# Mutating a minibinder against an Actinomycetes integrase

The surface this binder covers lies near the N-terminus of a site-specific integrase from Actinomycetes. An extended strand offers backbone groups for pairing, a loop follows it, and then comes a helix that mixes small, nonpolar side chains with a few polar ones.

The target sequence: MSGEAPGSARLVLARNVVHLDPAPAMFTAMLEGWAHQQAAQFLQSDTIKARLRLIRRLEEFTGLYPWQWTPQEGEAFITHLRAPRPGKSKGMEVSTARSYEVTITLFVSYLLDPRYEWVRICLDRFGEAPQAVFHEGNSVAHTVDFEANPSRRPLAYDEIQALFDAADARPAQIRSQGRKGTLCALRDAAVLKVIYGYGTRRTESSKVDLVDLRRNPKAPAFGPYGSVLVRYGKSTKGAPSRRRTVLTVPELDWVTDTWDYWLTELRPLFSPGRHPAAWVTERAGRLSSPGFYGG

The starting binder, 74 residues long: MSDKNTEFMLLMMYRYDPEDGRTYKEFIVYFKYEGKERRVSIYDPKDIGAAFRELSKYFSPEILLEILKAVLNN

Predicted starting complex, target first:
Amino acid sequence: MSGEAPGSARLVLARNVVHLDPAPAMFTAMLEGWAHQQAAQFLQSDTIKARLRLIRRLEEFTGLYPWQWTPQEGEAFITHLRAPRPGKSKGMEVSTARSYEVTITLFVSYLLDPRYEWVRICLDRFGEAPQAVFHEGNSVAHTVDFEANPSRRPLAYDEIQALFDAADARPAQIRSQGRKGTLCALRDAAVLKVIYGYGTRRTESSKVDLVDLRRNPKAPAFGPYGSVLVRYGKSTKGAPSRRRTVLTVPELDWVTDTWDYWLTELRPLFSPGRHPAAWVTERAGRLSSPGFYGG
Amino acid sequence: MSDKNTEFMLLMMYRYDPEDGRTYKEFIVYFKYEGKERRVSIYDPKDIGAAFRELSKYFSPEILLEILKAVLNN
């Protein structure tokens, strides 16, 4: 065993044969290889079987193979599992959802590890490769406790609408009760809509500056709100935070109305002066975590 | 006169055996038969005869020879 790791694989080309469409067989082989890798790490047989069943459920739910999965597939799957079932008031618990995200992350990490050679096989046969499905911006483990603060995770359409309706109703509720903070409630509703629209984390949104809102030359209809440069992760040892650009798309054109309302009508009422942050507090500082309490 | 299969995927994989704690090279022939996914494993010399007897239910002698050549050269 010249140093070859359990679960590593290689295609063997035989001469003078017509090749099978390899996608279903390749997926089966990935699962078998992963089982070998896990067994070599002394995982219990029942645990390995349960993990394999979860991965098969993801494939069945998406209709896609691991080299086709994107973060959207992971998000949709967790949302599906967390939806309430008939006869139950709740879907899956947060701790179970976290465990499933970990399991999927472990499988994709196995595929991405060069020792097992699956990336090479996928590129050679399909022209695509597996990618991380869960990251800091879409993982239950990287957000504030779900029960205390609704996350940016995919929600069913009616849940999303209910959340927006509640956020939009909050300013009137505060005013009708003779309470201050209507302006902050309006800001918080705008923050929620933008976070949902771009799929960003609260901490990422708190880092957005006015200069990060940009025109998109390929979509001039969105004006100054064509894209957002999003910074995330820690700046360490003087290295800058990681960055990505999130585009405004036609399905989310209402996000541009939300930005315009906030930036032209609400934000000035917070007296921010020359502060660079897109989102500000009533004390004209950076909103450190765009937050709603409750849902 | 049923036609034999002419399509397969041949994979070499390093299999872990928890019973003896060792890692073995395994060759796996993946194919379809009557619309169902099938597989036959080949992973040591004393199993080759049994594996090829099973494969002969699905593949012609010419294809079996090519599978054997590929296994022996890897």

All structures and outcomes here come from computation, not experiment. Each mutant is built on and compared with the parent, meaning the best design so far.

## Phe8 to Gln and Phe27 to Asp

This mutant is predicted to perform far worse than the parent. In the parent, binder Phe8 rests against target Ala14 and Val17, and binder Phe27 against target Val12. The mutant cannot be placed on the target with confidence. Losing two aromatic rings from nonpolar surroundings is a plausible cause, though their effects cannot be separated.

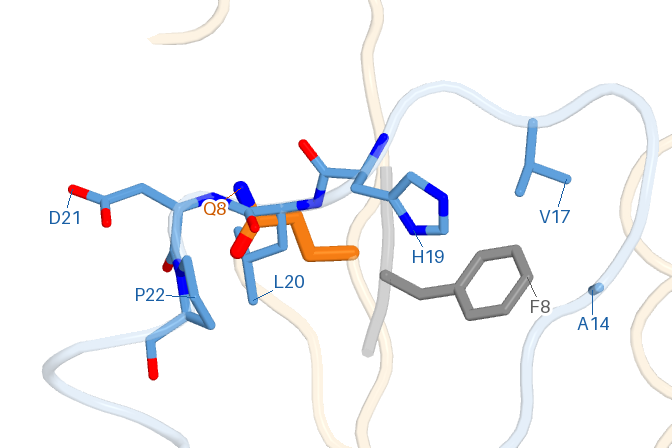
Phe8 to Gln, overlaid on the parent's pose near target Ala14, Val17 and Leu20, with the old side chain gray, the new one orange and target residues blue. Throughout, dashed lines are the polar contacts of just the one model drawn; a bond that most other predictions lack is treated as absent in the text.

## Arg15 to Tyr and Glu37 to Leu

Together, these mutations appear to improve predicted binding. Binder Tyr15 lies against target His36, as the arginine did. Binder Glu37 only grazed target Pro24, whereas leucine settles onto both Pro24 and Ala25, a patch that should suit a hydrocarbon better than a charge.

Elsewhere, binder Glu7 gains contacts with target Asn16 and Val17 and a hydrogen bond to the Val18 backbone, while binder Phe8 loses its original contacts. Neither mutation can take sole credit, and both carry forward in the new parent.

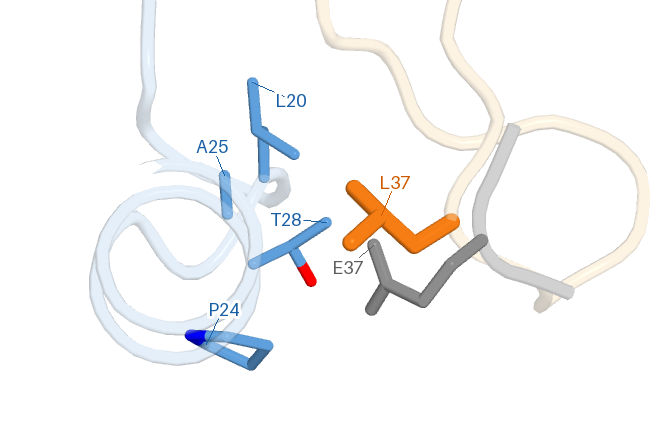
Glu37 to Leu beside target Pro24, Ala25 and Thr28.

## Met9 to Phe and Leu37 to Ser

The computed effect on binding is strongly unfavorable. Binder Phe9 keeps the methionine's contacts with target Leu11, Pro22 and Ala25 and adds Met26. Binder Ser37, however, has no lasting hold on the target, and binder Glu7 loses its recent gains. Uncovering target Pro24 may be costly, but the rigid ring at position 9 could also contribute. The parent stays.

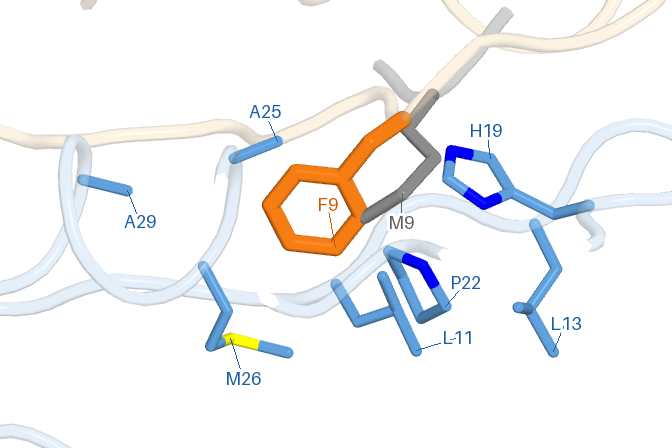
Met9 to Phe among target Leu11, Pro22, Ala25 and Met26.

## Leu10 to Ile

Following this mutation, modelled binding is reduced. Binder Leu10 makes backbone hydrogen bonds with target Val12 and Leu13. Isoleucine still pairs with and touches Val12, but the Leu13 bond goes, as do binder Glu7's contacts with target Asn16, Val17 and Val18. Branching closer to the backbone may disturb how the strands align, and Leu10 is kept.

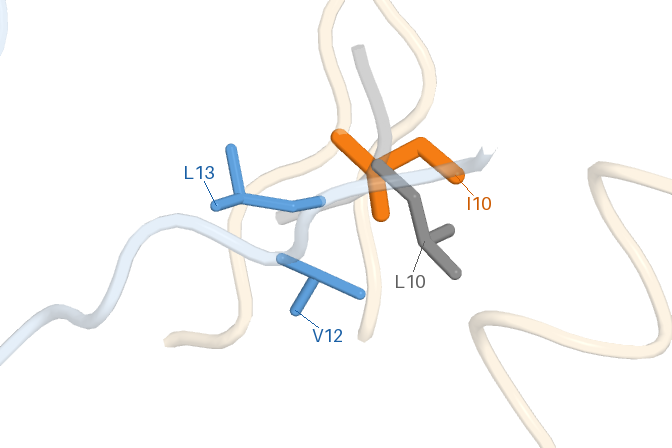
Leu10 to Ile opposite target Val12 and Leu13.

## Met13 to Leu

Carrying this mutation, the binder is expected to attach less firmly. Binder Met13 lies along the target helix at Ala29, Glu32, Gly33 and His36. The shorter leucine keeps the last three but trades Ala29 for target Ala9, and the same Glu7 contacts slip again. Leaving Ala29 less covered may be part of the cost. The parent is unchanged.

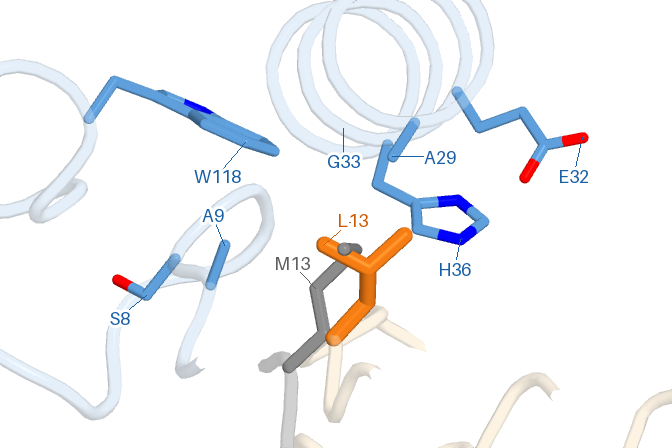
Met13 to Leu among target Ala9, Ala29, Glu32, Gly33 and His36.

## Met12 to Gln and Ile28 to Tyr

This pair is predicted to perform worse than the parent. Binder Gln12 keeps its backbone pairing with target Arg10 and adds another hydrogen bond to it. Binder Tyr28 bonds to target His36, where isoleucine only brushed target Glu32. These new bonds do not explain the decline, although binder Glu7 once more loses part of its grip on the loop. Neither mutation is kept.

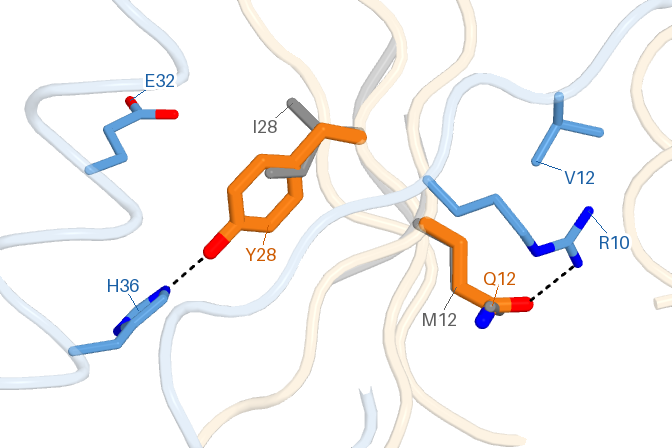
Met12 to Gln and Ile28 to Tyr near target Arg10, Glu32 and His36, with the parent overlaid on the mutant's pose.

## Leu11 to Ile and Met13 to Leu

This combination appears to strengthen predicted binding. Binder Leu11 touched target Leu11 and Trp118, while isoleucine contacts target Ala29 instead. Binder Leu13 again swaps target Ala29 for Ala9.

Because Met13 to Leu alone fared worse on this same parent, Ile11 is what turns the result around. A reasonable inference is that it covers the spot Leu13 vacates, though Ile11 is never tested without Leu13. Both pass into the new parent.

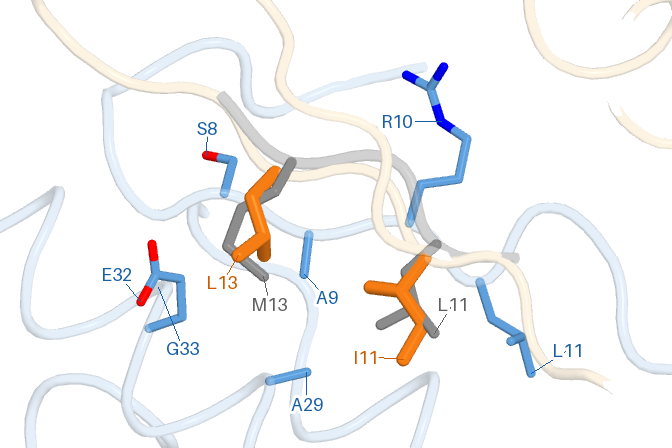
Leu11 to Ile and Met13 to Leu near target Ala9, Leu11, Ala29 and Gly33.

## Glu7 to Arg

The modelled effect on binding is highly unfavorable. Binder Glu7 hydrogen-bonds to the target backbone at Val18, His19 and Leu20, and also to the His19 side chain. Arginine touches His19 and Leu20 but retains only the bond to the His19 backbone. A carboxylate can accept hydrogen bonds from several backbone NH groups at once, which arginine's side chain, a donor, cannot. That probably explains the drop, and Glu7 stays.

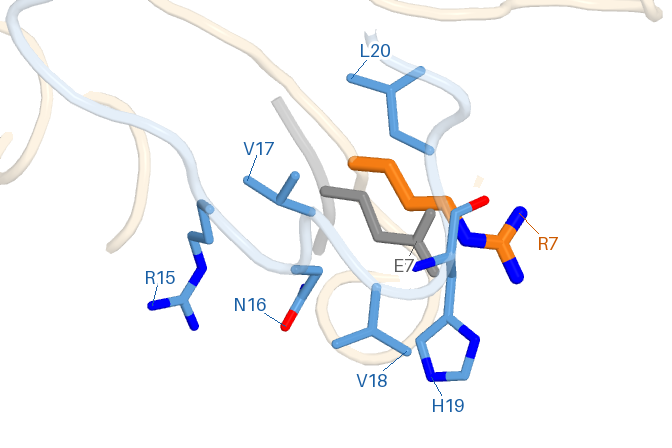
Glu7 to Arg at the target loop containing Val18, His19 and Leu20.

## Met12 to Leu

After this swap, predicted binding is essentially unaltered. Both residues lie against target Arg10 and pair with its backbone, an interaction that needs no particular side chain. The parent keeps Met12.

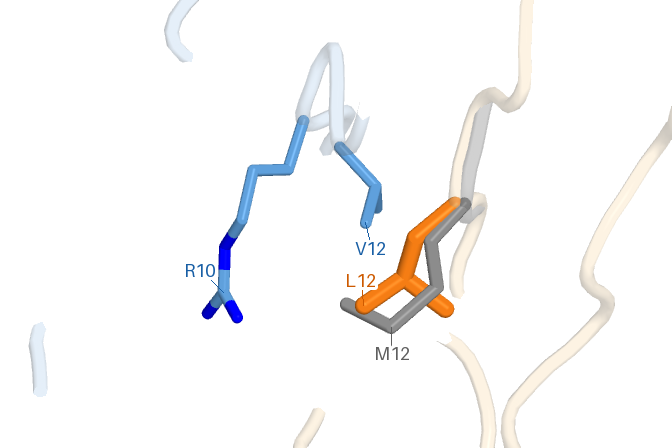
Met12 to Leu beside target Arg10 and Val12.

## Phe8 to Leu and Tyr30 to Val

With these mutations, the binder is expected to hold on far less firmly. In this parent, binder Phe8 contacts target Leu13 and Arg15 and pairs with the Arg15 backbone, but leucine keeps only Leu13. Binder Tyr30 spans target Ala25, Thr28 and Ala29, while valine reaches just Ala25. Binder Glu7 also loses most of its hydrogen bonds. Both replacements are nonpolar, so lost size and shape seem the likelier problem, at either site or both. The parent stands.

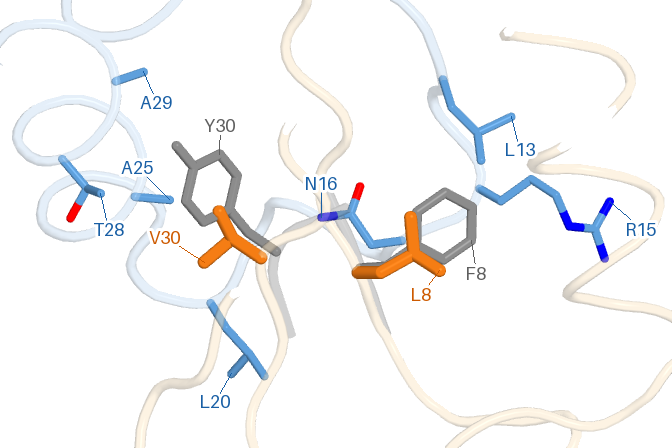
Phe8 to Leu and Tyr30 to Val with target Leu13, Arg15, Ala25, Thr28 and Ala29.

## Tyr30 to Phe

This mutant is predicted to outperform the parent. Removing the hydroxyl costs a hydrogen bond to the backbone of target Ala29, but the ring still covers Ala25, Thr28 and Ala29. Binder Ile11 also gains target Met26, and binder Ile63 gains target Arg15. The ring seems to be the useful part, and the hydroxyl's bond may not repay the cost of taking it out of water. Phe30 joins the parent.

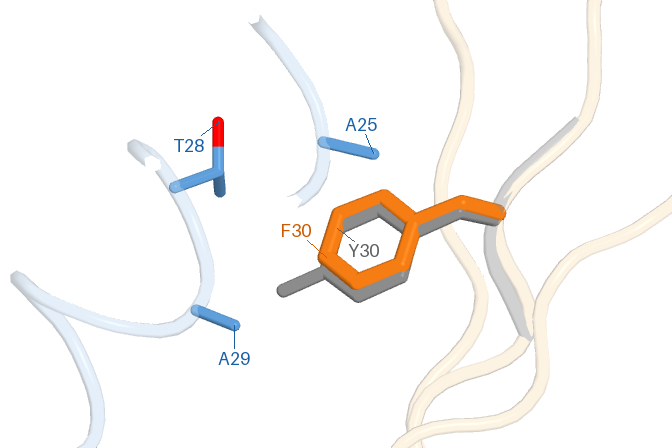
Tyr30 to Phe over target Ala25, Thr28 and Ala29, with the parent overlaid on the mutant's pose.

## Thr6 to Asp and Met12 to Leu

These mutations appear to leave predicted binding about the same. Binder Thr6 only skims target Arg15 and Asn16, while Asp6 forms a hydrogen bond to Arg15 through its backbone. Binder Leu12 again preserves the contacts with target Arg10, and binder Ile11 loses target Met26. With no net gain, neither mutation carries forward.

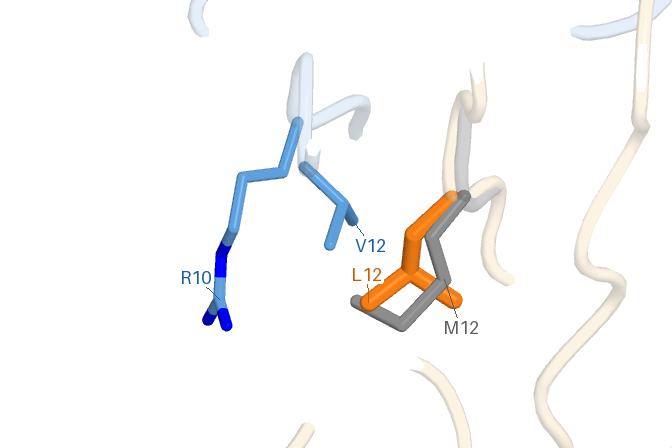
Met12 to Leu next to target Arg10 and Val12.

## Glu7 to Thr and Leu65 to Met

The computed effect on binding is unfavorable. Binder Thr7 bonds to the backbone of target Asn16 and stays near His19 and Leu20, but it loses glutamate's hydrogen bonds to Val18, His19 and Leu20. Binder position 65 makes no consistent target contact as either residue. The short, neutral threonine is therefore the likelier cause, although an indirect effect of Met65 remains possible. The parent is retained.

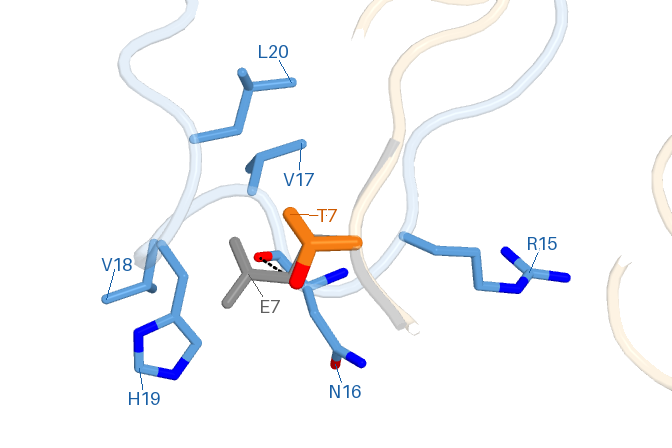
Glu7 to Thr beside target Asn16, Val18, His19 and Leu20.

## Phe8 to Glu and Met12 to Glu

Following these mutations, modelled binding is sharply reduced. In the parent, binder Phe8 lies against target Leu13 and Arg15, and binder Met12 against target Arg10. Nearby arginines might seem to invite glutamates, yet the mutant yields no reliable complex, so there are no new contacts to inspect. The result fits the other losses of Phe8, but the charge at position 12 may matter too. Both mutations are dropped.

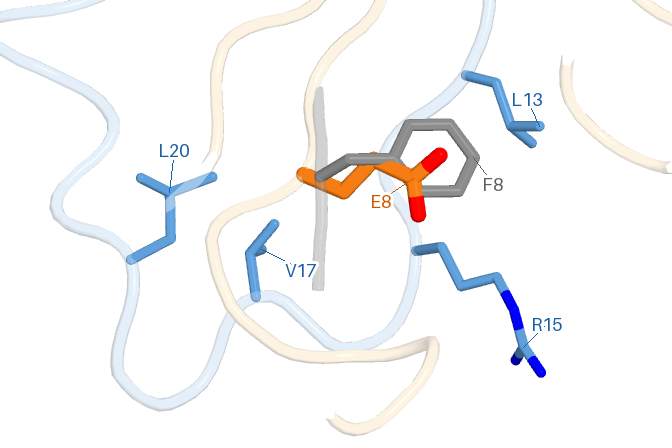
Phe8 to Glu, overlaid on the parent's pose near target Leu13 and Arg15.

## The best design

The best design is the one produced by Tyr30 to Phe, which also carries Leu11 to Ile, Met13 to Leu, Arg15 to Tyr and Glu37 to Leu. It is predicted to bind far better than the starting design, with a confidently modelled interface.

Its sequence: MSDKNTEFMLIMLYYYDPEDGRTYKEFIVFFKYEGKLRRVSIYDPKDIGAAFRELSKYFSPEILLEILKAVLNN

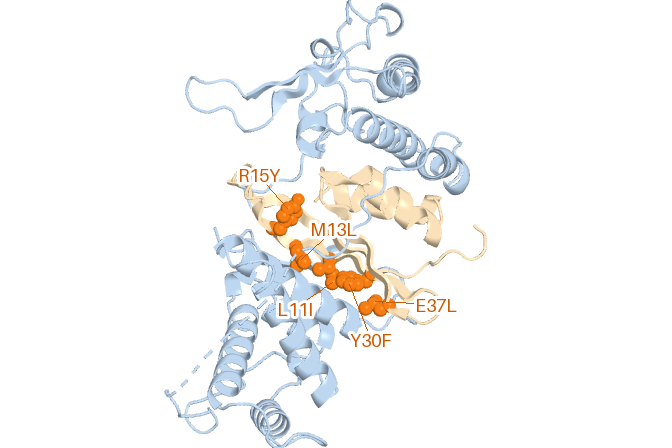
The final complex, with the target pale blue, the binder pale orange and the side chains that differ from the start as orange spheres.

## What this target wants

The predictions favor a binder strand that pairs with the target's strand through the backbone of positions 8, 10, 12 and 14. Leucine is preferred over isoleucine at 10, while either methionine or leucine serves at 12. Phenylalanine looks safest at 8, since every mutant replacing it fares far worse, although each has a second mutation. Just before the strand, they favor glutamate at 7 to accept hydrogen bonds from the target loop at Val18 to Leu20.

Against the target helix, the models favor mostly nonpolar cover: binder Ile11 together with Leu13, a phenylalanine ring at 30, and Leu37 over target Pro24 and Ala25. Binder Tyr15, which arrived alongside Leu37, lies on target His36. The best model also has salt bridges from binder Arg39 to target Glu32 and from binder Glu66 to target Arg15, neither tested by mutation.

The predictions argue against reversing or removing the charge at binder position 7 and, less directly, against smaller or polar residues at 8, 30 and 37. They also caution against adding hydrogen bonds for their own sake, especially when the grip on the target loop loosens in exchange.